Q: Which surface of the very-short-patch-repair endonuclease does this 65-residue minibinder cover?

Target sequence: MLSKKLIYQMRSELLSHITDAEIATGNNCARLGYKVIYQQPITTGRKLYFADIYLPDIKTIVECDGGYHFTAKQRRKDGNRSAGIWRLGYHVVRLSNHDARDINKVKAKIDMILRKARGRR

Starting binder: RYWAETDDDEDAGPDEFSIILFKEVTDPDGETRVLRADIVFDEDDLDAAAKAFKAAVKELDEAAQ

Here is the predicted structure of the unmutated complex.
């Protein structure tokens, strides 16, 4: 189990490099009425992951990316991480940097994930 | 953009953690790529771990130039 002190020191360093895209995404989430936490540490056993944006009111992680490609090894690790996060009851919304700037697309993706989590379509 | 996660495929010892630090870089062509730095932490030396993480962030920031 990693020390909370070390985890928060790492978070502080990541926050000092927060991007305009992350801020824009968080602002759209805030305009929708959600509290927003940037670089939220998520622990799953011995694993640690810093979520770009965390919406605690709905236990939802929002991740923005530029469409990069991973190796097969990294894709497998992403799958294992997502499964662990799901077992803890977190929802995950993934948005492109483009879509994250459109508050209507952000809202639609969040609403869809919450509906699926409740077993509704 | 930076993000970090543990690397559970590392050959780290039982009292060590491995962290991968990633940096997203968009080239002028619009292509996005990811730089990475692998850092092994000793849970018992928190000051060294914090310095190593900060140094890795600086290393990736400089490599993106």

A: It covers the target's N-terminal helix, the edge of a strand, and the loops and helix nearby. The binder's first strand pairs with target Leu48 and Phe50 through backbone hydrogen bonds, while its helix lies along the target's from Leu6 to His17. Its sheet also rests against target Tyr68 and Phe70, and its acidic side chains meet target Lys47, Lys77 and Arg81. All the structures and outcomes here come from computational prediction and assessment of the interface, not from measurement.

Q: Taking that binder as the working design, what do the mutations Glu5Leu and Asp9Glu do?

A: Predicted affinity is about the same, so neither is kept. Leu5 still lies against target Tyr49 but cannot form the salt bridge to Arg81, and Glu9 loses the one to target Lys77. New contacts from binder Arg1 and Trp3 to target His69 may compensate.

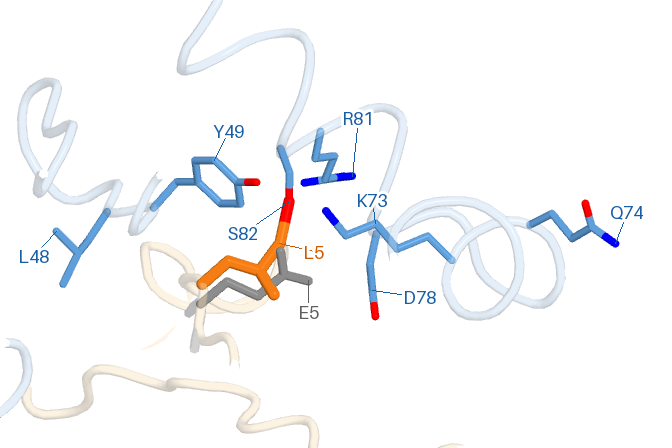
Glu5Leu is shown with the old side chain gray, the new one orange, and target residues, including Tyr49 and Arg81, blue. The close-ups each come from a single predicted structure, whose polar contacts are dashed; the text follows the consensus of the predictions, so the two can differ.

Q: What about Glu5Lys with Phe17Met?

A: The pair underperforms in silico and is dropped. No reliable pose emerges, so the new contacts are unknown. Lysine may be repelled by target Arg81, the glutamate's former partner, and methionine may fit less well than the ring against target Met1, Leu2 and Arg46.

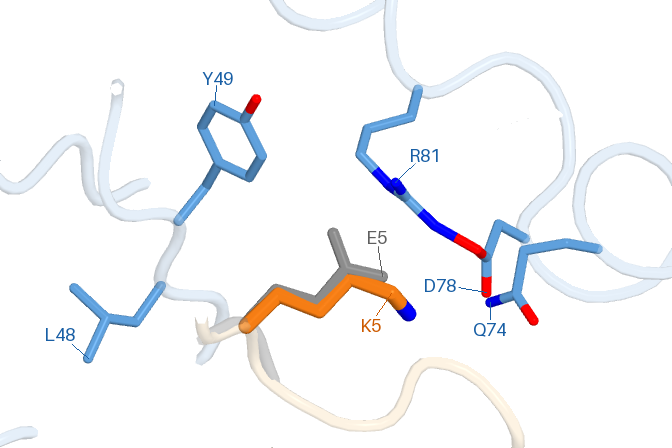
Glu5Lys is shown near target Tyr49, Asp78 and Arg81.

Q: How do Glu43Lys and Ala50Tyr fare?

A: Predicted affinity is far lower, and the working design stands. Binder Glu43, in a loop, only grazes target Met1 and Arg46, as helical Ala50 does target Leu6 and Gln9. The variant cannot be placed with confidence, but a positive charge near Arg46 or a bulky ring between the helices could be responsible.

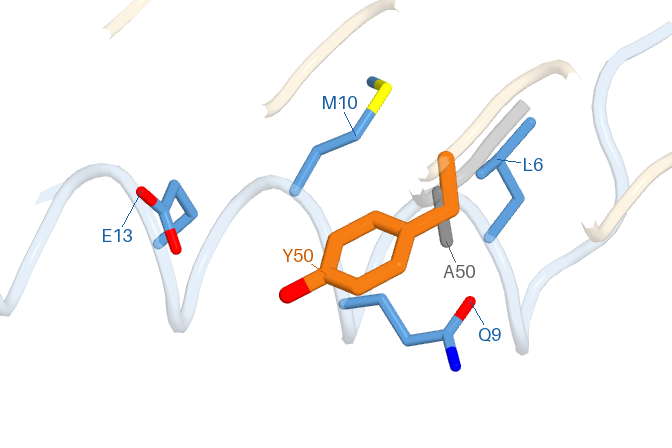
Ala50Tyr appears beside target Leu6, Gln9, Met10 and Glu13.

Q: And the step combining Phe17Leu and Glu24Arg?

A: It is computed to be strongly unfavorable and is discarded. In the binder's second strand, Glu24 hydrogen-bonds to the backbone of target Gly66 and leans on Tyr68. A longer, oppositely charged arginine may not suit that loop, though the pose is uncertain and the loss of the Phe17 ring could contribute.

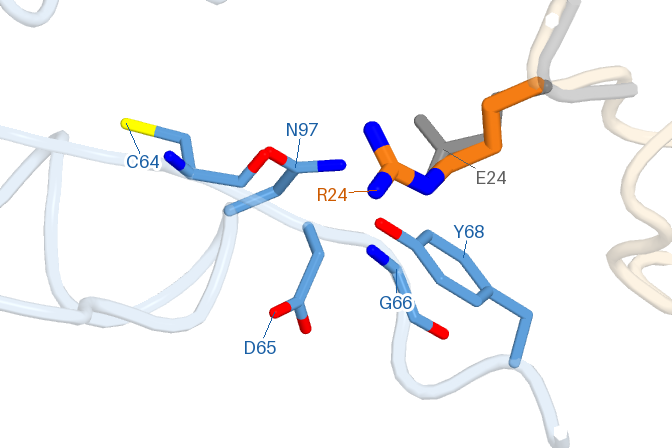
Glu24Arg is laid onto the earlier design's pose, near target Gly66, Tyr68 and Asn97.

Q: What happens with Ala4Ser and Phe53His?

A: Predicted affinity is lower, so both are left behind. Binder Ala4 pairs with and touches target Phe50, while binder Phe53 sits against target Met10, Glu13 and Leu14. Both mutations add polarity to a largely hydrophobic patch, a plausible cost, although there is no dependable pose to confirm it.

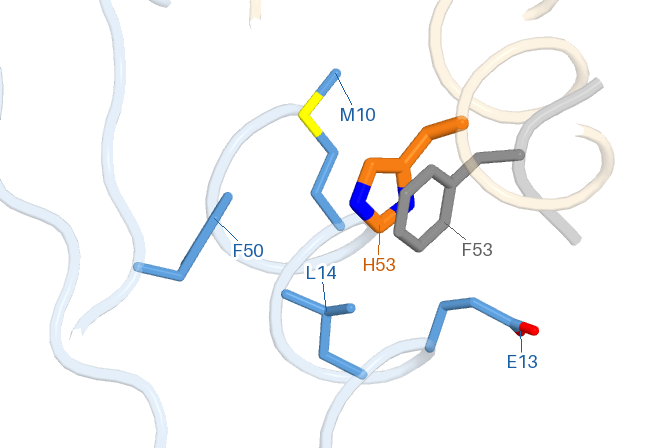
Phe53His is shown with target Met10, Glu13, Leu14 and Phe50.

Q: What do Glu43Asp and Phe53Tyr give?

A: They underperform by a wide margin in silico and are not kept. The binder's placement is again unresolved. Tyrosine adds only a hydroxyl, but burying it near target Met10 and Leu14 without a partner could be costly. The shorter acid at binder position 43 may share the blame.

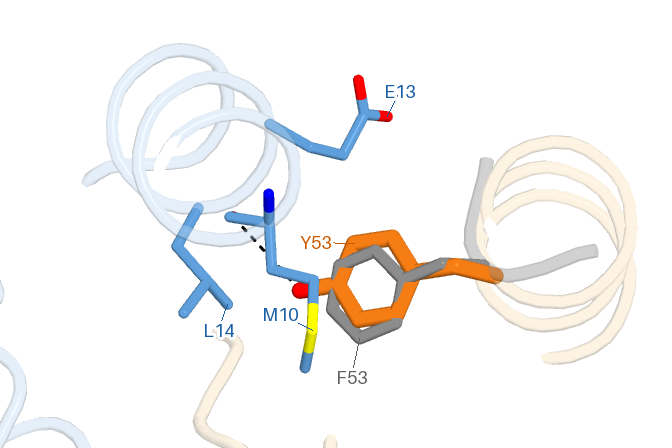
Phe53Tyr is drawn beside target Met10, Glu13 and Leu14.

Q: How about Leu46Glu and Val57Phe?

A: Predicted affinity is higher, and this becomes the working design. Both sit in the binder's helix. Glu46 keeps the leucine's contact with target Leu6 and adds hydrogen bonds to the backbone and side chain of Ser3, at the start of the target helix, where an acid is often well suited. Phe57 retains the valine's contacts with target Glu13 and His17 and also reaches Leu14. Either gain could outweigh the contacts lost between binder Arg1 and target Glu22, and binder Tyr2 and target Gln39.

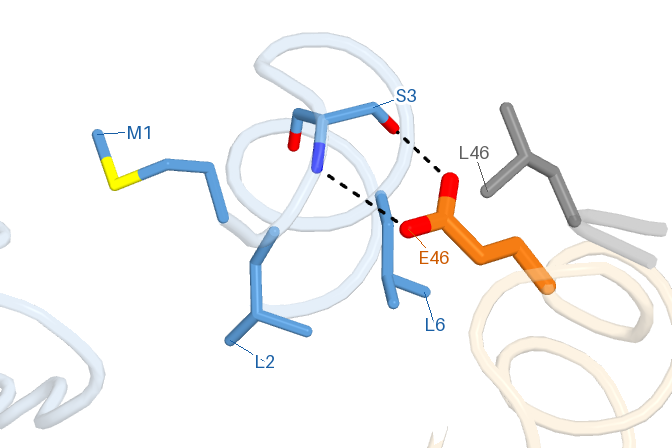
Leu46Glu is shown with target Met1, Leu2, Ser3 and Leu6.

Q: What comes of Ala50Leu with Asp61Glu?

A: This step is computed to be favorable, and both mutations carry forward. Leu50 settles against target Gln9, which alanine hardly reaches, and Glu61 hydrogen-bonds to target His17, whereas aspartate has no lasting contact. Extra reach may help at both helix positions. Elsewhere, binder Lys54 gains a salt bridge to target Glu13, while binder Trp3 and Phe22 lose their packing against target Phe70.

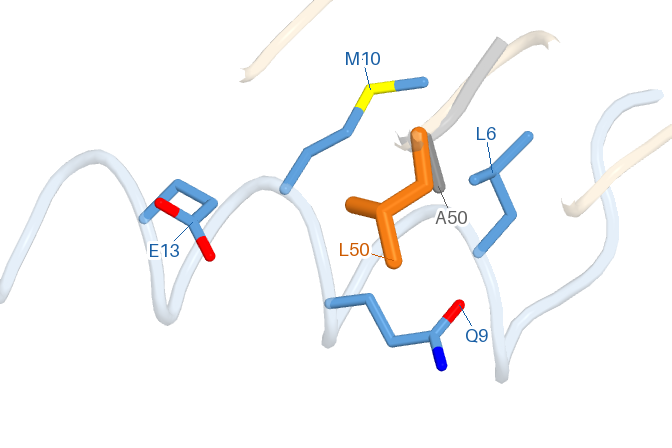
Ala50Leu appears near target Leu6, Gln9, Met10 and Glu13.

Q: And Phe22Leu with Phe57Tyr?

A: Predicted affinity is much lower, so both phenylalanines stay. Binder Phe22 only brushes target Phe70 and Gln74, whereas Phe57 rests on target Glu13, Leu14 and His17. A hydroxyl may be unwelcome against that helix, but without a trustworthy pose or separate mutations, the cause remains open.

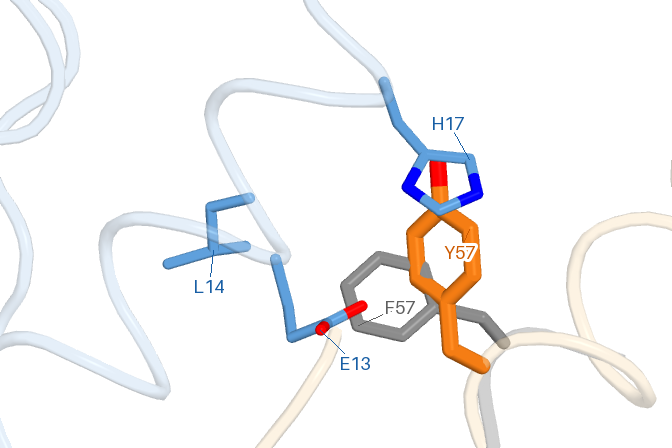
Phe57Tyr is laid onto the earlier design's pose, beside target Glu13, Leu14 and His17.

Q: What is the effect of Glu5Tyr and Phe17Ile?

A: They are computed to be roughly neutral and are not adopted. Tyr5 keeps contact with target Tyr49 and Gln74, trades the Arg81 salt bridge for packing, and hydrogen-bonds to Asp78, where glutamate faces a like charge. Ile17 holds on to target Leu2 but loses Met1 and Arg46. The gains and losses may cancel.

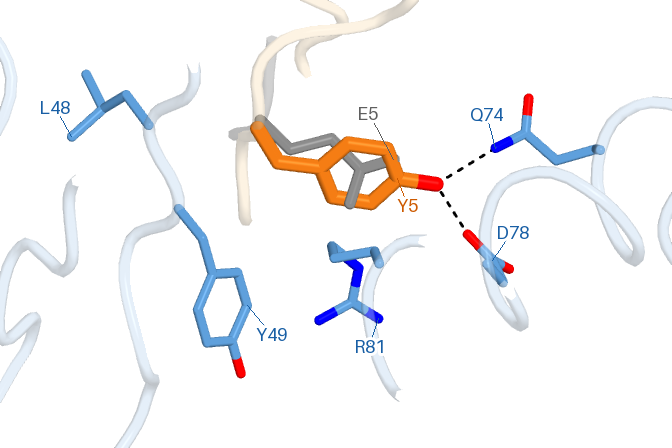
Glu5Tyr is shown among target Tyr49, Gln74, Asp78 and Arg81.

Q: How do Thr6Gln and Ser18Ile compare?

A: They underperform the working design in silico and are set aside. Gln6 preserves the threonine's contacts with target Lys47 and Leu48, and binder position 18 has no stable contact either way, so the local contacts do not explain it. Losses elsewhere may matter: binder Phe17, Glu24 and Val34 let go of target Arg46, Asn97 and Phe70, respectively.

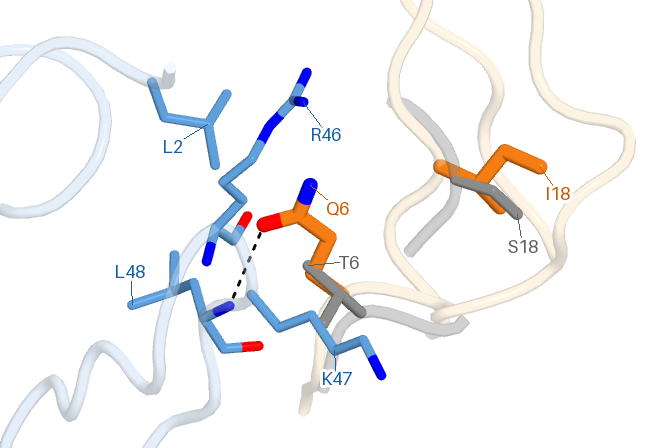
Thr6Gln and Ser18Ile are drawn with target Leu2, Arg46, Lys47 and Leu48.

Q: What about Tyr2Ala and Pro14Met?

A: Predicted affinity is far lower, and neither is kept. Ala2 loses the ring's contact with target His17, and Met14 loses the backbone hydrogen bond that the loop proline makes to target Arg46. The binder shifts, with its Arg1 leaving target Glu22 and Cys64. The ring, the proline's rigidity or both may help hold it in position.

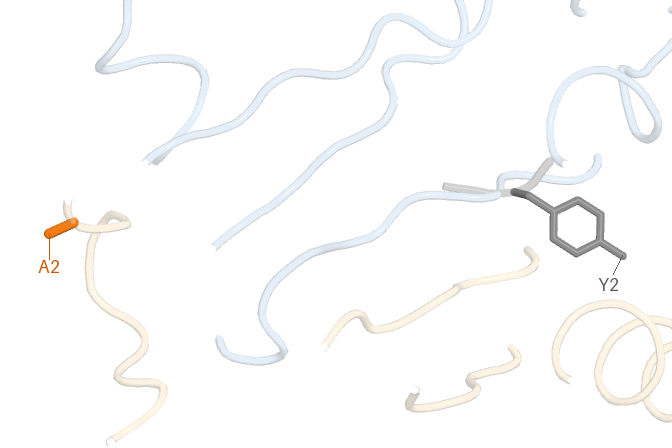
Tyr2Ala is shown with the old binder laid onto the new pose and no target residue close enough to draw.

Q: What do Ala49Gly and Ala63Leu do?

A: They outperform the working design in silico and become part of it. Gly49 gives up the alanine's contact with target Leu6, and position 63, also in the binder's helix, has no steady contact before or after. Binder Leu50 now reaches target Leu6, perhaps because glycine makes room, while binder Glu43 loses a hydrogen bond to target Met1. The contacts do not clearly account for the gain.

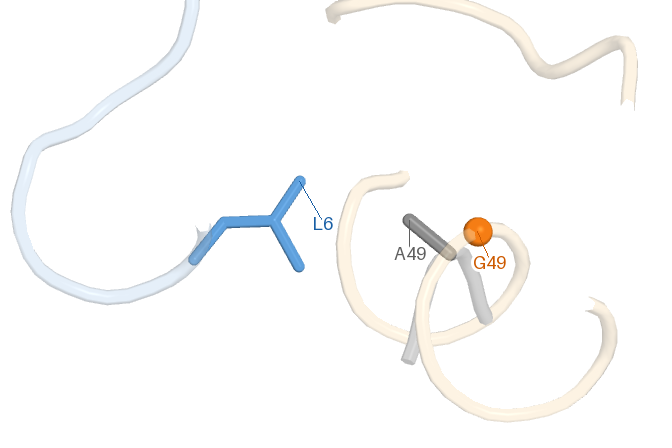
Ala49Gly is shown next to target Leu6.

Q: How does Asp9Arg with Leu50Ile turn out?

A: The combination is computed to be unfavorable and is dropped. Binder Asp9 touches target Lys77, while Arg9 finds no lasting partner, possibly through charge repulsion. Ile50 keeps target Leu6 and Gln9 and adds Met10, but its branch near the backbone generally suits a helix less well than leucine does.

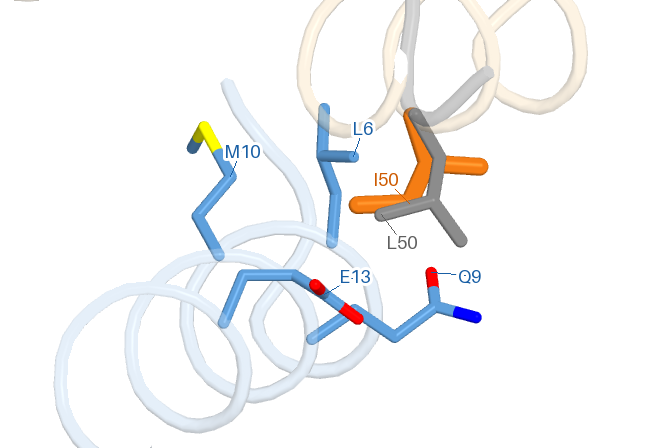
Leu50Ile appears with target Leu6, Gln9, Met10 and Glu13.

Q: And Thr6Gln paired with Thr32Pro?

A: Predicted affinity is lower, leaving the working design unchanged. Gln6 keeps the strand pairing and adds a hydrogen bond to the backbone of target Arg46, but binder Glu16 and Phe17 lose hold of that residue. Pro32, in the third strand, still touches target Tyr68 but loses the packing and hydrogen bond at Gly66, plausibly because proline has no donor to offer.

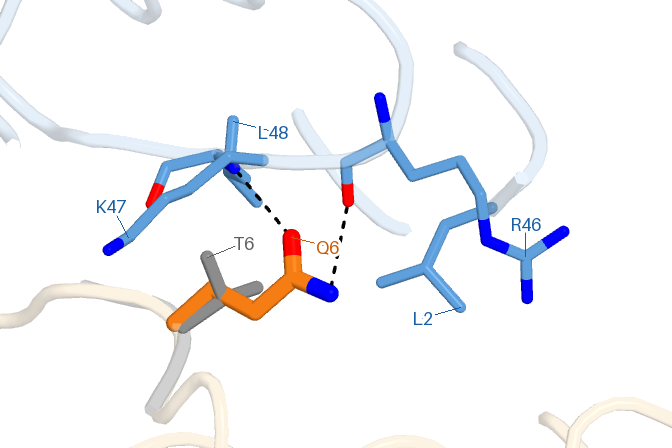
Thr6Gln is shown near target Leu2, Arg46, Lys47 and Leu48.

Q: What happens with Phe41Glu and Glu46Val?

A: This step underperforms in silico and is not carried forward. Phe41, in the binder's third strand, covers target Leu2 and Leu6, while glutamate there has no stable contact. Val46 touches target Lys5 and Leu6 but loses the hydrogen bonds to Ser3. Each mutation seems to mismatch its site, putting charge by leucines or a nonpolar group by serine.

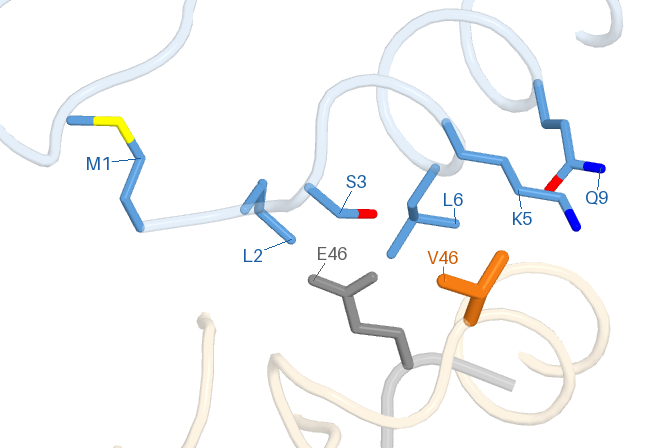
Glu46Val is drawn with target residues including Ser3, Lys5 and Leu6.

Q: Which design is best overall?

A: The one carrying Leu46Glu, Ala49Gly, Ala50Leu, Val57Phe, Asp61Glu and Ala63Leu. Its predicted affinity is far higher than the starting binder's, and its interface is modelled with confidence.

Final sequence: RYWAETDDDEDAGPDEFSIILFKEVTDPDGETRVLRADIVFDEDDEDAGLKAFKAAFKELEELAQ

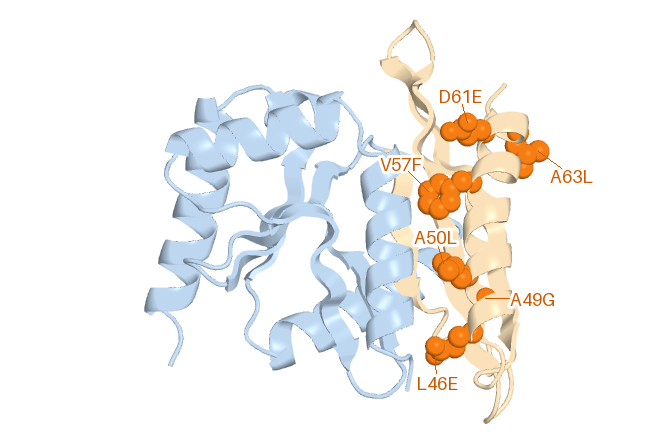
The whole final complex is shown with the target pale blue, the binder pale orange, and side chains that differ from the start as orange spheres.

Q: So what does this target want from a binder?

A: Along the target's N-terminal helix, the predictions favor a hydrophobic face made of binder Phe41, Leu50, Phe53 and Phe57. Polar partners border it, with binder Glu46 at target Ser3 and binder Lys54 at target Glu13. They also favor keeping the backbone pairing of binder Ala4 and Thr6 with target Phe50 and Leu48, binder Tyr2 against target His17, binder Pro14 and Glu16 by target Arg46, and binder Glu24 and Thr32 at the target's Gly66 loop. Acidic side chains suit the basic surface nearby, though binder position 5 appears to tolerate leucine or tyrosine.

Designs fare worse in silico with polar rings at binder positions 50, 53 or 57, positive charge at 5, 9, 24 or 43, glutamine at 6, proline at 32, or an acid at 41. Because every mutation comes with a partner, each of these preferences is an inference from pairs.